# Design review: a minibinder against a Clostridium ACT domain protein

Target sequence: MTNFDNMMNNMCCNFDDRIEDMCCNFDDTMDDMCCRHSDMDDDCPNHDNCNRSNFRTTIRTEFIIKASPQTICNVLQELCGQEVRIDGYSIQSICDGCSVFRFVVGDSDCQSITDIQLARSILCDLSIQYLEDAIIKVTSRDRSSLELAKLYCALQRKSHVNASYPARTCGLYFQADPIEDALNALKGGICQ

Starting binder, 64 residues: MSKYSELAMSNPELRRMYEEIHELKSMLLRKLFNDDGSFSDPEFQKANKKYMRLLREYLRRIRQ

Co-folded model of the target and the binder:
């Protein structure tokens, strides 16, 4: 009896990941949330009068938690211990002595289901309530720098930007709502 | 001008998906920030997976 509850808790966390794999084989689908979506930048309008082909957008998974500094430290230590790299993050203090910790795991333009599953397992083992949401990663197609002012101004006209932070592998993350309006604002390129 | 938002408003099925996605996100955010975050709720995770699945399908459909 005593090991049953531990087994059920472990199975629930891993079982939920397995169900997600059954419903959506991310390698075969490689949809809105993966490199195939970004590799098919054919959605960029041809011959609009702007430098739109200069950057690429992909959709990544953002983890969002509200936690104490000590809990955030524990998460960071566990991610490091499991060799789960963070591509981008934001830690923002709020009034009740907690912080909002946002992060994207991985070290490439392709989202790794292994890294996501490890991050889920770490958060579940620490009994942390977390939200997964879609976030936009913007990268430059060439060596030119991304202009934060142009990107943010374009995004805020069509959506609400909840967070933005640098990507370690080069680029910028924008958490924006509605995400379809944010994607449309970037798909046509940045003029002015 | 968001052609994706206009497409959603013109198609009843897409409109329903859009509304459900935003209701789910609002509920998930309220629970995340109103709870003290000390316990992972399997029902929250189920709702979050539904939200992400619906969002993925919605984005696929409006991009065509």
């Amino acid at each position: 009896m005593t090991n049953f509850d531990n087994m059920m808790n472990n199975m629930c966390c891993n079982f939920d990941d397995r169900i997600e794999d059954m419903c959506c084989n991310f390698d075969d689908t490689m949809d809105d949330m993966c490199c195939r979506h970004s590799d098919m930048d054919d959605d960029c309008p041809n011959h609009d009068n702007c430098n739109r082909s200069n950057f690429r957008t992909t959709i990544r998974t953002e983890f969002i938690i509200k936690a104490s500094p000590q809990t955030i430290c524990n998460v960071l230590q566990e991610l490091c211990g499991q060799e789960v790299r963070i591509d981008g993050y934001s830690i923002q203090s709020i009034c009740d002595g907690c912080s909002v910790f946002r992060f994207v795991v991985g070290d490439s333009d392709c989202q790794s289901i292994t890294d996501i599953q490890l991050a889920r397992s770490i958060l579940c083992d620490l009994s942390i309530q977390y939200l997964e949401d879609a976030i936009i990663k913007v990268t430059s197609r060439d060596r030119s720098s991304l202009e934060l002012a142009k990107l943010y101004c374009a995004l805020q006209r069509k959506s609400h930007v909840n967070a933005s932070y640098p990507a370690r592998t080069c680029g910028l993350y924008f958490q924006a709502d509605p995400i379809e309006d944010a994607l449309n604002a970037l798909k046509g390129g940045i003029c002015q | 001008m968001s052609k994706y938002s206009e497409l959603a408003m013109s198609n009843p099925e897409l409109r329903r998906m859009y509304e459900e996605i935003h209701e789910l996100k609002s509920m998930l955010l309220r629970k995340l920030f109103n709870d003290d975050g000390s316990f992972s709720d399997p029902e929250f995770q189920k709702a979050n997976k539904k939200y992400m699945r619906l969002l993925r399908e919605y984005l696929r459909r409006i991009r065509q």

The starting site centered on a target strand carrying Leu131, Glu132 and Asp133, which met the binder's second and third helices. Target Ile64, Lys66 and Val100 extended that surface. A target helix bearing Ile179, Glu180 and Asp181 met the binder's N-terminus and the end of its third helix. All structures and binding effects described here were predicted by computation, and none was measured.

## The third helix and the binder's edges

In trial 1, predicted binding of the target after Gln45Arg, Lys49Pro and Arg56Phe remained comparable to that of the starting design. Binder Gln45 had hydrogen-bonded to target Tyr130, whereas Arg45 found no lasting partner, and Pro49 gave up only marginal contacts. Phe56 reached target Ile59 from a previously unengaged position. That hydrophobic gain may have offset the losses, but the mutations were not separated. The starting design remained the running best.

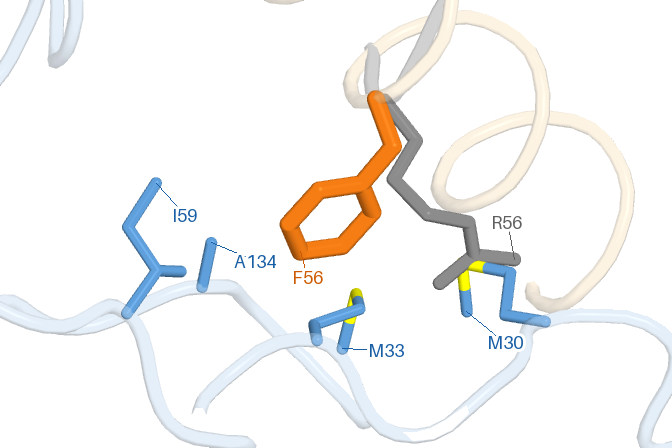
Arg56Phe with target Met30, Met33, Ile59 and Ala134 in blue, the old side chain in gray and the new in orange, with the old binder laid onto the new pose. These views use one predicted model apiece and draw its polar contacts as dashes; the text follows the consensus of the predictions, so the two can differ.

In trial 2, the N-terminal mutation Met1Leu in the binder was predicted to weaken binding. Met1 had only grazed target Lys158, and Leu1 held no stable contact. The pose shifted, however, and neighboring binder Ser2 lost its hydrogen bond to target Asp181, which suggests an indirect cost.

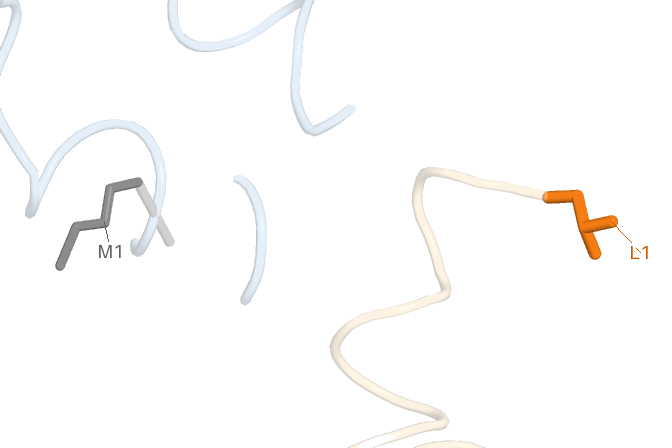
Met1Leu, with the old binder laid onto the new pose and no target residue near enough to draw.

Trial 3 combined Phe44Tyr, Asn48Leu and Arg56Asn, and the computed result was weaker binding. Binder Asn48 had rested against target Leu131 and Glu132 and hydrogen-bonded to the Glu132 backbone. Leucine, whose side chain cannot make that bond, met target Phe26 instead. Tyr44 bonded to the backbone of target Tyr130 but left Leu131, and Asn56 only brushed target Thr29. Binder Ser2 again lost target Asp181. Removing the Asn48 amide was a plausible cause, though not an isolated one.

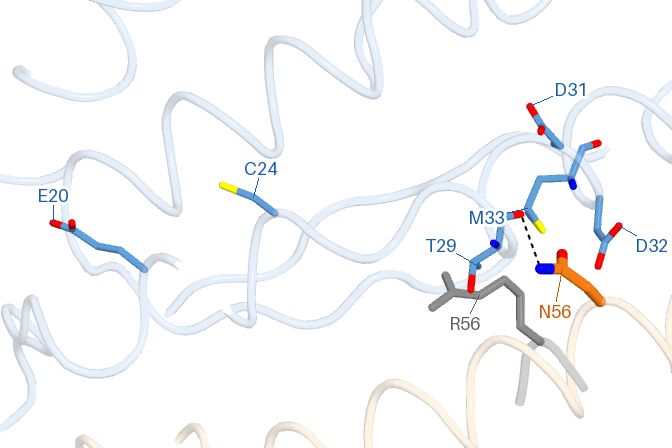
Arg56Asn, with target residues including Thr29, Asp31, Asp32 and Met33.

Relative to the running best, Asp35Asn in trial 4 seemed to disfavor complex formation in the model. This binder loop position made only glancing contact with target Lys66 before and after. Removing the negative charge may have reduced a longer-range attraction, but the local contacts did not explain the result. In the shifted pose, binder Ser2 and Tyr4 parted from target Asp181 and Asn184, respectively.

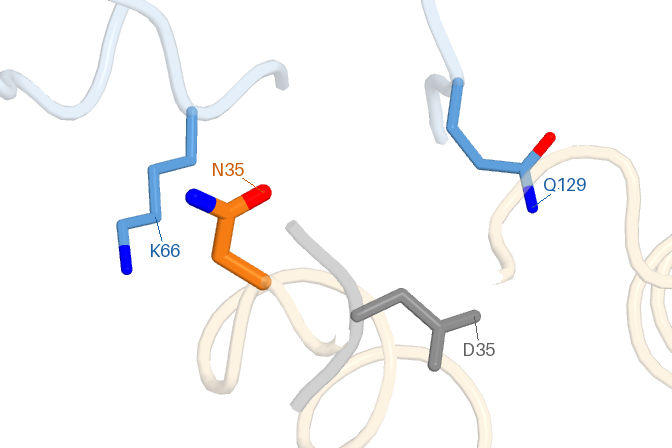
Asp35Asn, with target Lys66 and Gln129.

In trial 5, modelled binding after Phe44Tyr alone remained comparable. Phenylalanine had lain against target Gln129, Tyr130 and Leu131, while tyrosine kept only Gln129. The added hydroxyl was tolerated, so this mutation by itself seemed insufficient to explain trial 3.

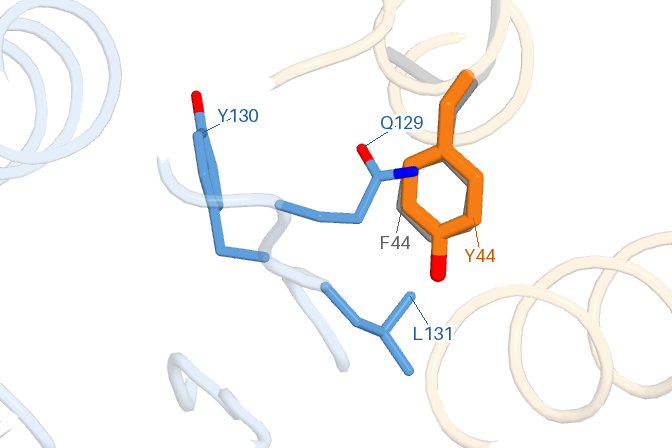
Phe44Tyr, with target Gln129, Tyr130 and Leu131.

## Around the target's acidic helix

In trial 6, the first-helix mutation Tyr4Leu in the binder left predicted binding about as it was. The tyrosine had leaned on target Glu180 and Asn184, and the shorter leucine made no persistent contact. Those ring contacts therefore appeared dispensable in this design.

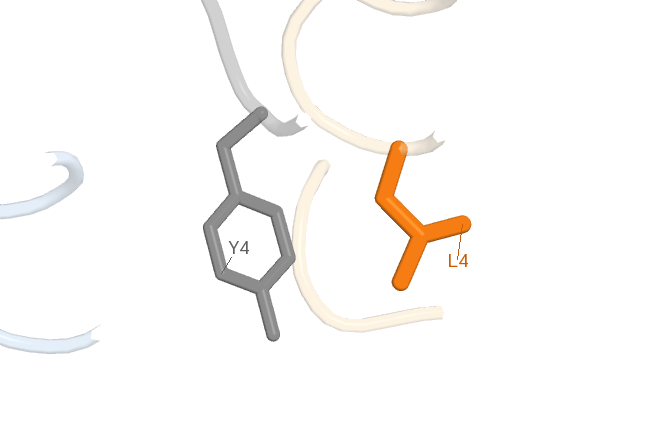
Tyr4Leu, with the old binder overlaid on the new pose and no target residue within drawing range.

For Leu59Trp in trial 7, the computation gave far weaker binding. Binder Leu59 had fitted against target Ile179 and Glu180. The variant could not be placed reliably on the target, so its contacts were unknown. A reasonable inference is that the bulky indole did not fit the space leucine had occupied.

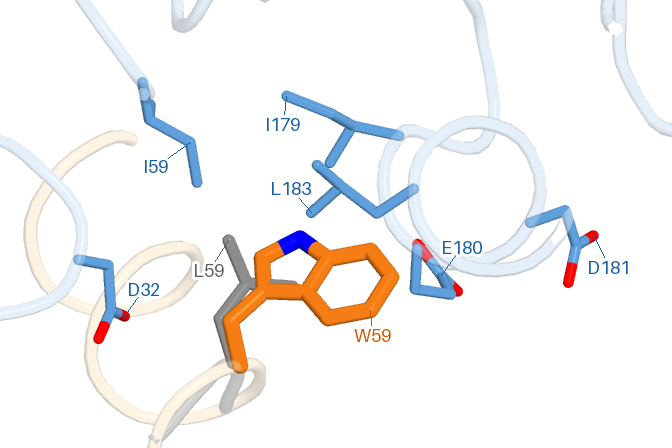
Leu59Trp laid onto the earlier design's pose, with target residues including Ile59, Ile179, Glu180 and Leu183.

Relative to the running best, Arg60Glu in trial 8 seemed to leave predicted complex formation unaffected. Neither side chain engaged the target consistently, which probably explains why a charge reversal was tolerated right beside binder Leu59.

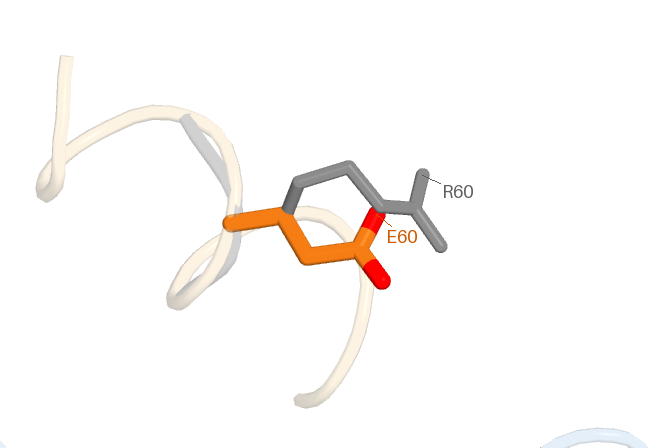
Arg60Glu, with the old binder laid onto the new pose and no target residue close enough to show.

In trial 9, predicted binding after Ser5Arg, Phe44Leu and Lys49Arg remained comparable. Binder Arg5 replaced serine's hydrogen bond to target Asp181 with a salt bridge and also lay along Glu180. Leu44 kept only target Gln129. Arg49 gained a hydrogen bond to target Tyr130 and a salt bridge to Glu132, but sat against the like-charged target Arg120. Gains and penalties may have cancelled, and the starting design was still the running best.

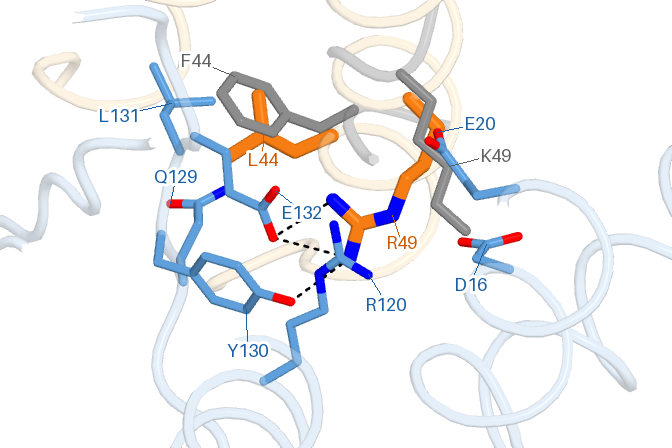
Lys49Arg and Phe44Leu, with target residues including Arg120, Gln129, Tyr130 and Glu132.

In trial 10, Ser5Arg, Asp41Pro and Arg63Met in the binder were predicted to strengthen binding. Arg5 again formed a salt bridge with target Asp181. Met63 settled against target Leu183, a hydrophobic partner that arginine had not engaged. Pro41 gave up a backbone hydrogen bond to target Gln129, although proline often suits the start of a helix. Since Ser5Arg had also appeared in a neutral combination and none of these mutations was tried alone, the gain could only be assigned to the set. All three were carried forward into the new running best.

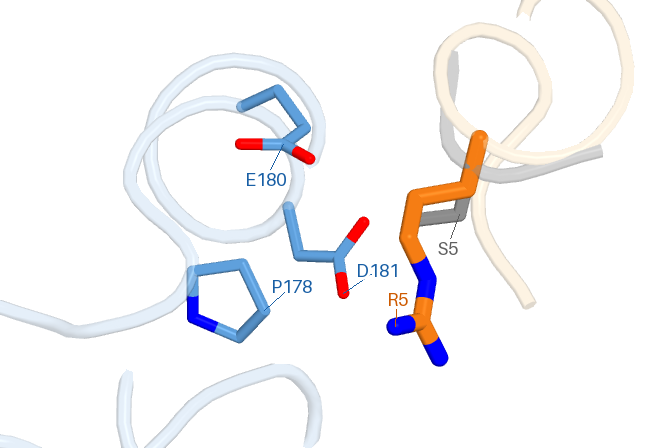
Ser5Arg, with target Pro178, Glu180 and Asp181.

## The second helix and the target strand

Trial 11 introduced Lys31Arg, and computed binding was essentially unaltered. Both cationic side chains merely skimmed target Gln129, consistent with a conservative change at the rim. Binder Tyr4 gained a hydrogen bond to target Lys187 without evident benefit, and the mutation was not kept.

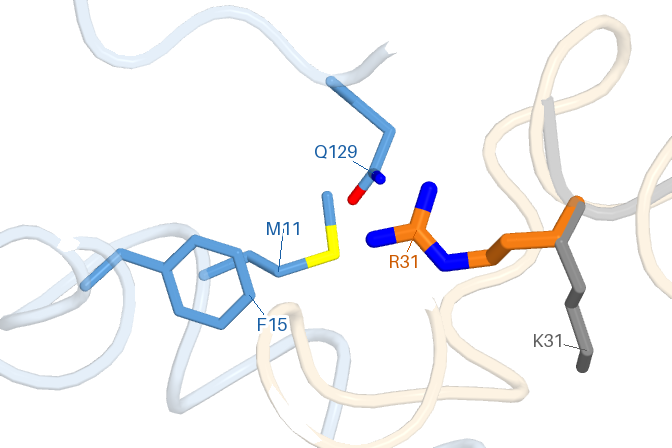
Lys31Arg, with target Met11, Phe15 and Gln129, and the old binder laid onto the new pose.

Relative to the running best, Asn34Tyr in trial 12 seemed to favor complex formation in the model. Neither residue held a lasting target contact, so direct interactions did not explain the gain. The pose shifted, bringing binder Pro41 against target Ile19 and Met22 and letting binder Tyr4 bond to target Lys187. That bond had also appeared in neutral trial 11, making the new hydrophobic contacts the likelier contributor. Asn34Tyr joined the running best.

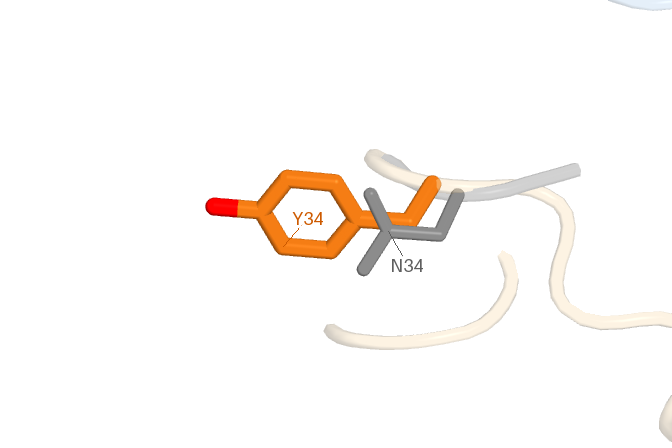
Asn34Tyr, with the old binder overlaid on the new pose and no target residue near enough to draw.

In trial 13, predicted binding after Leu28Arg deteriorated sharply. Binder Leu28 had covered target Leu131 alongside binder Leu29 and Leu32. Arginine still touched Leu131 and added a hydrogen bond to the backbone of target Glu132, but placing a charge in this hydrophobic cluster probably cost more than the bond returned. As the pose moved, binder His22, Asn48 and Met52 also lost packing against target Pro178, Glu132 and Met30, respectively.

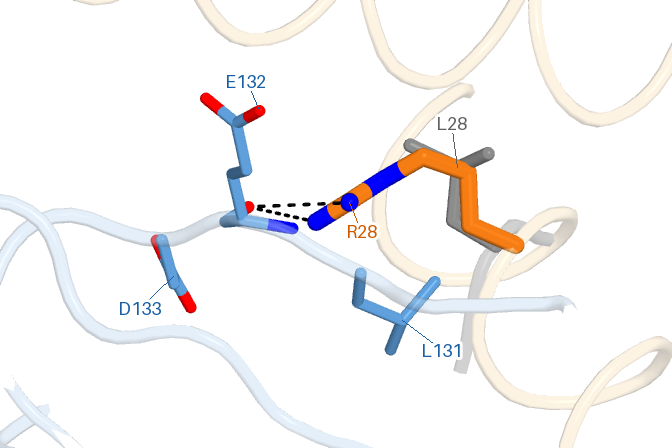
Leu28Arg, with target Leu131, Glu132 and Asp133.

## The third-helix face and its neighbors

In trial 14, the third-helix mutation Lys49Gln in the binder left modelled binding much as it was. In the running best, Lys49 lay against target Asp27, whereas glutamine only brushed target Asn25, Phe26 and Asp27. The positive charge seemed to contribute little, in keeping with the neutral combinations that had placed proline or arginine here. Lysine was retained.

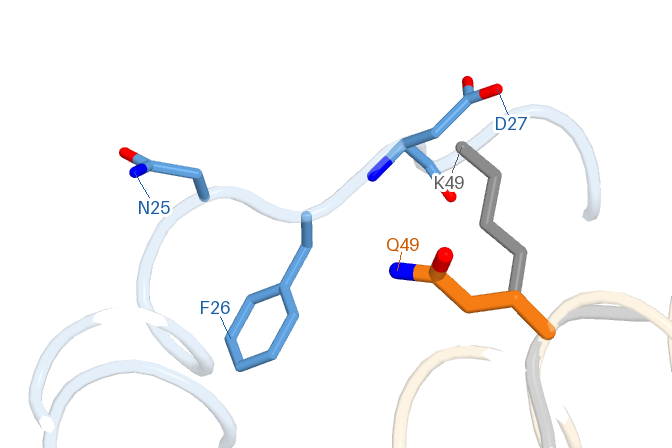
Lys49Gln, with target Asn25, Phe26 and Asp27.

For Ser2Ala, Lys3Val and Leu59Phe in trial 15, the computation gave weaker binding. Ala2 lacked the hydroxyl that had bonded to target Asp181, while binder position 3 stayed peripheral. Phe59 kept target Ile179 but lost Glu180, as did binder Arg5 in the latter case. Either the missing hydrogen bond or the larger ring could have been responsible, and both readings agreed with earlier trials.

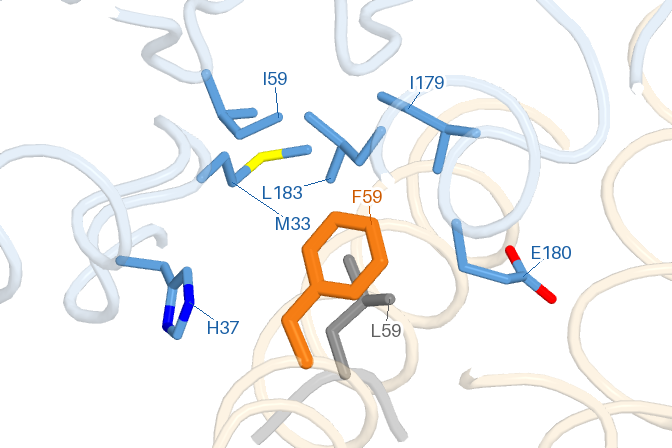
Leu59Phe, with target residues including Met33, Ile179, Glu180 and Leu183.

Relative to the running best, Tyr18Trp, Leu32Ile and Gln45Ala in trial 16 seemed to leave predicted complex formation unaffected. Trp18 hydrogen-bonded to target Glu180, where tyrosine had simply rested. Ile32 exchanged target Ile64 for Tyr130 while keeping Gln129 and Leu131. Ala45 lost glutamine's bond to the backbone of target Met22, and binder Asn48 slipped off target Leu131. These changes may have balanced, and none was kept.

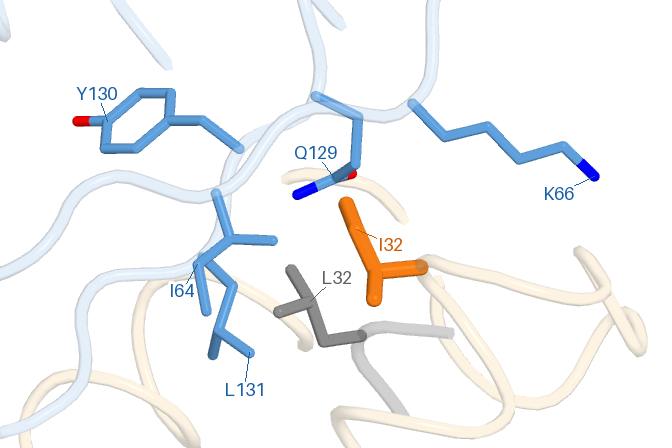
Leu32Ile, with target Ile64, Lys66, Gln129, Tyr130 and Leu131.

## The interface as a whole

The overall best was the design from trial 12, carrying Ser5Arg, Asn34Tyr, Asp41Pro and Arg63Met. Its predicted binding was far better than that of the starting design, and its interface was modelled with confidence.

Final binder: MSKYRELAMSNPELRRMYEEIHELKSMLLRKLFYDDGSFSPPEFQKANKKYMRLLREYLRRIMQ

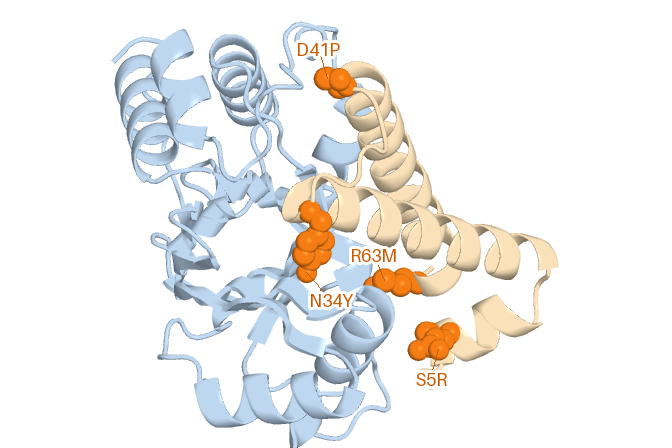
The whole final complex, with the target pale blue, the binder pale orange and the side chains that differ from the start as orange spheres.

At the center of the site, the predictions favored hydrophobic cover for target Leu131, supplied by binder Leu28, Leu29, Leu32 and Phe44, with Phe33 extending to target Lys66 and Val100. Polar groups bordered that core. Binder Lys25 formed salt bridges with target Asp133 and Asp177, binder Tyr51 bonded to Asp133, and binder Asn48 bonded to the Glu132 backbone. None of these polar residues was tested alone.

At the target's acidic helix, the favored design offered Ser2 and Arg5 to Asp181, Tyr58 to Glu180, leucine at 59 to Ile179, and methionine at 63 to Leu183. Binder Pro41, Gln45, Met52 and Arg56 also engaged the target stretch from Ile19 to Met33, with Arg56 forming a salt bridge to Asp32. Tyrosine at binder position 34 was favored, apparently indirectly.

Binder positions 4, 31, 44, 49 and 60 each tolerated a single mutation. The predictions argued most strongly against arginine at 28 and tryptophan at 59, and more tentatively against phenylalanine at 59 or losing the amide at 48. They also disfavored Met1Leu and Asp35Asn, and every variant seen to lose the bond from binder Ser2 to target Asp181 was predicted to bind more weakly.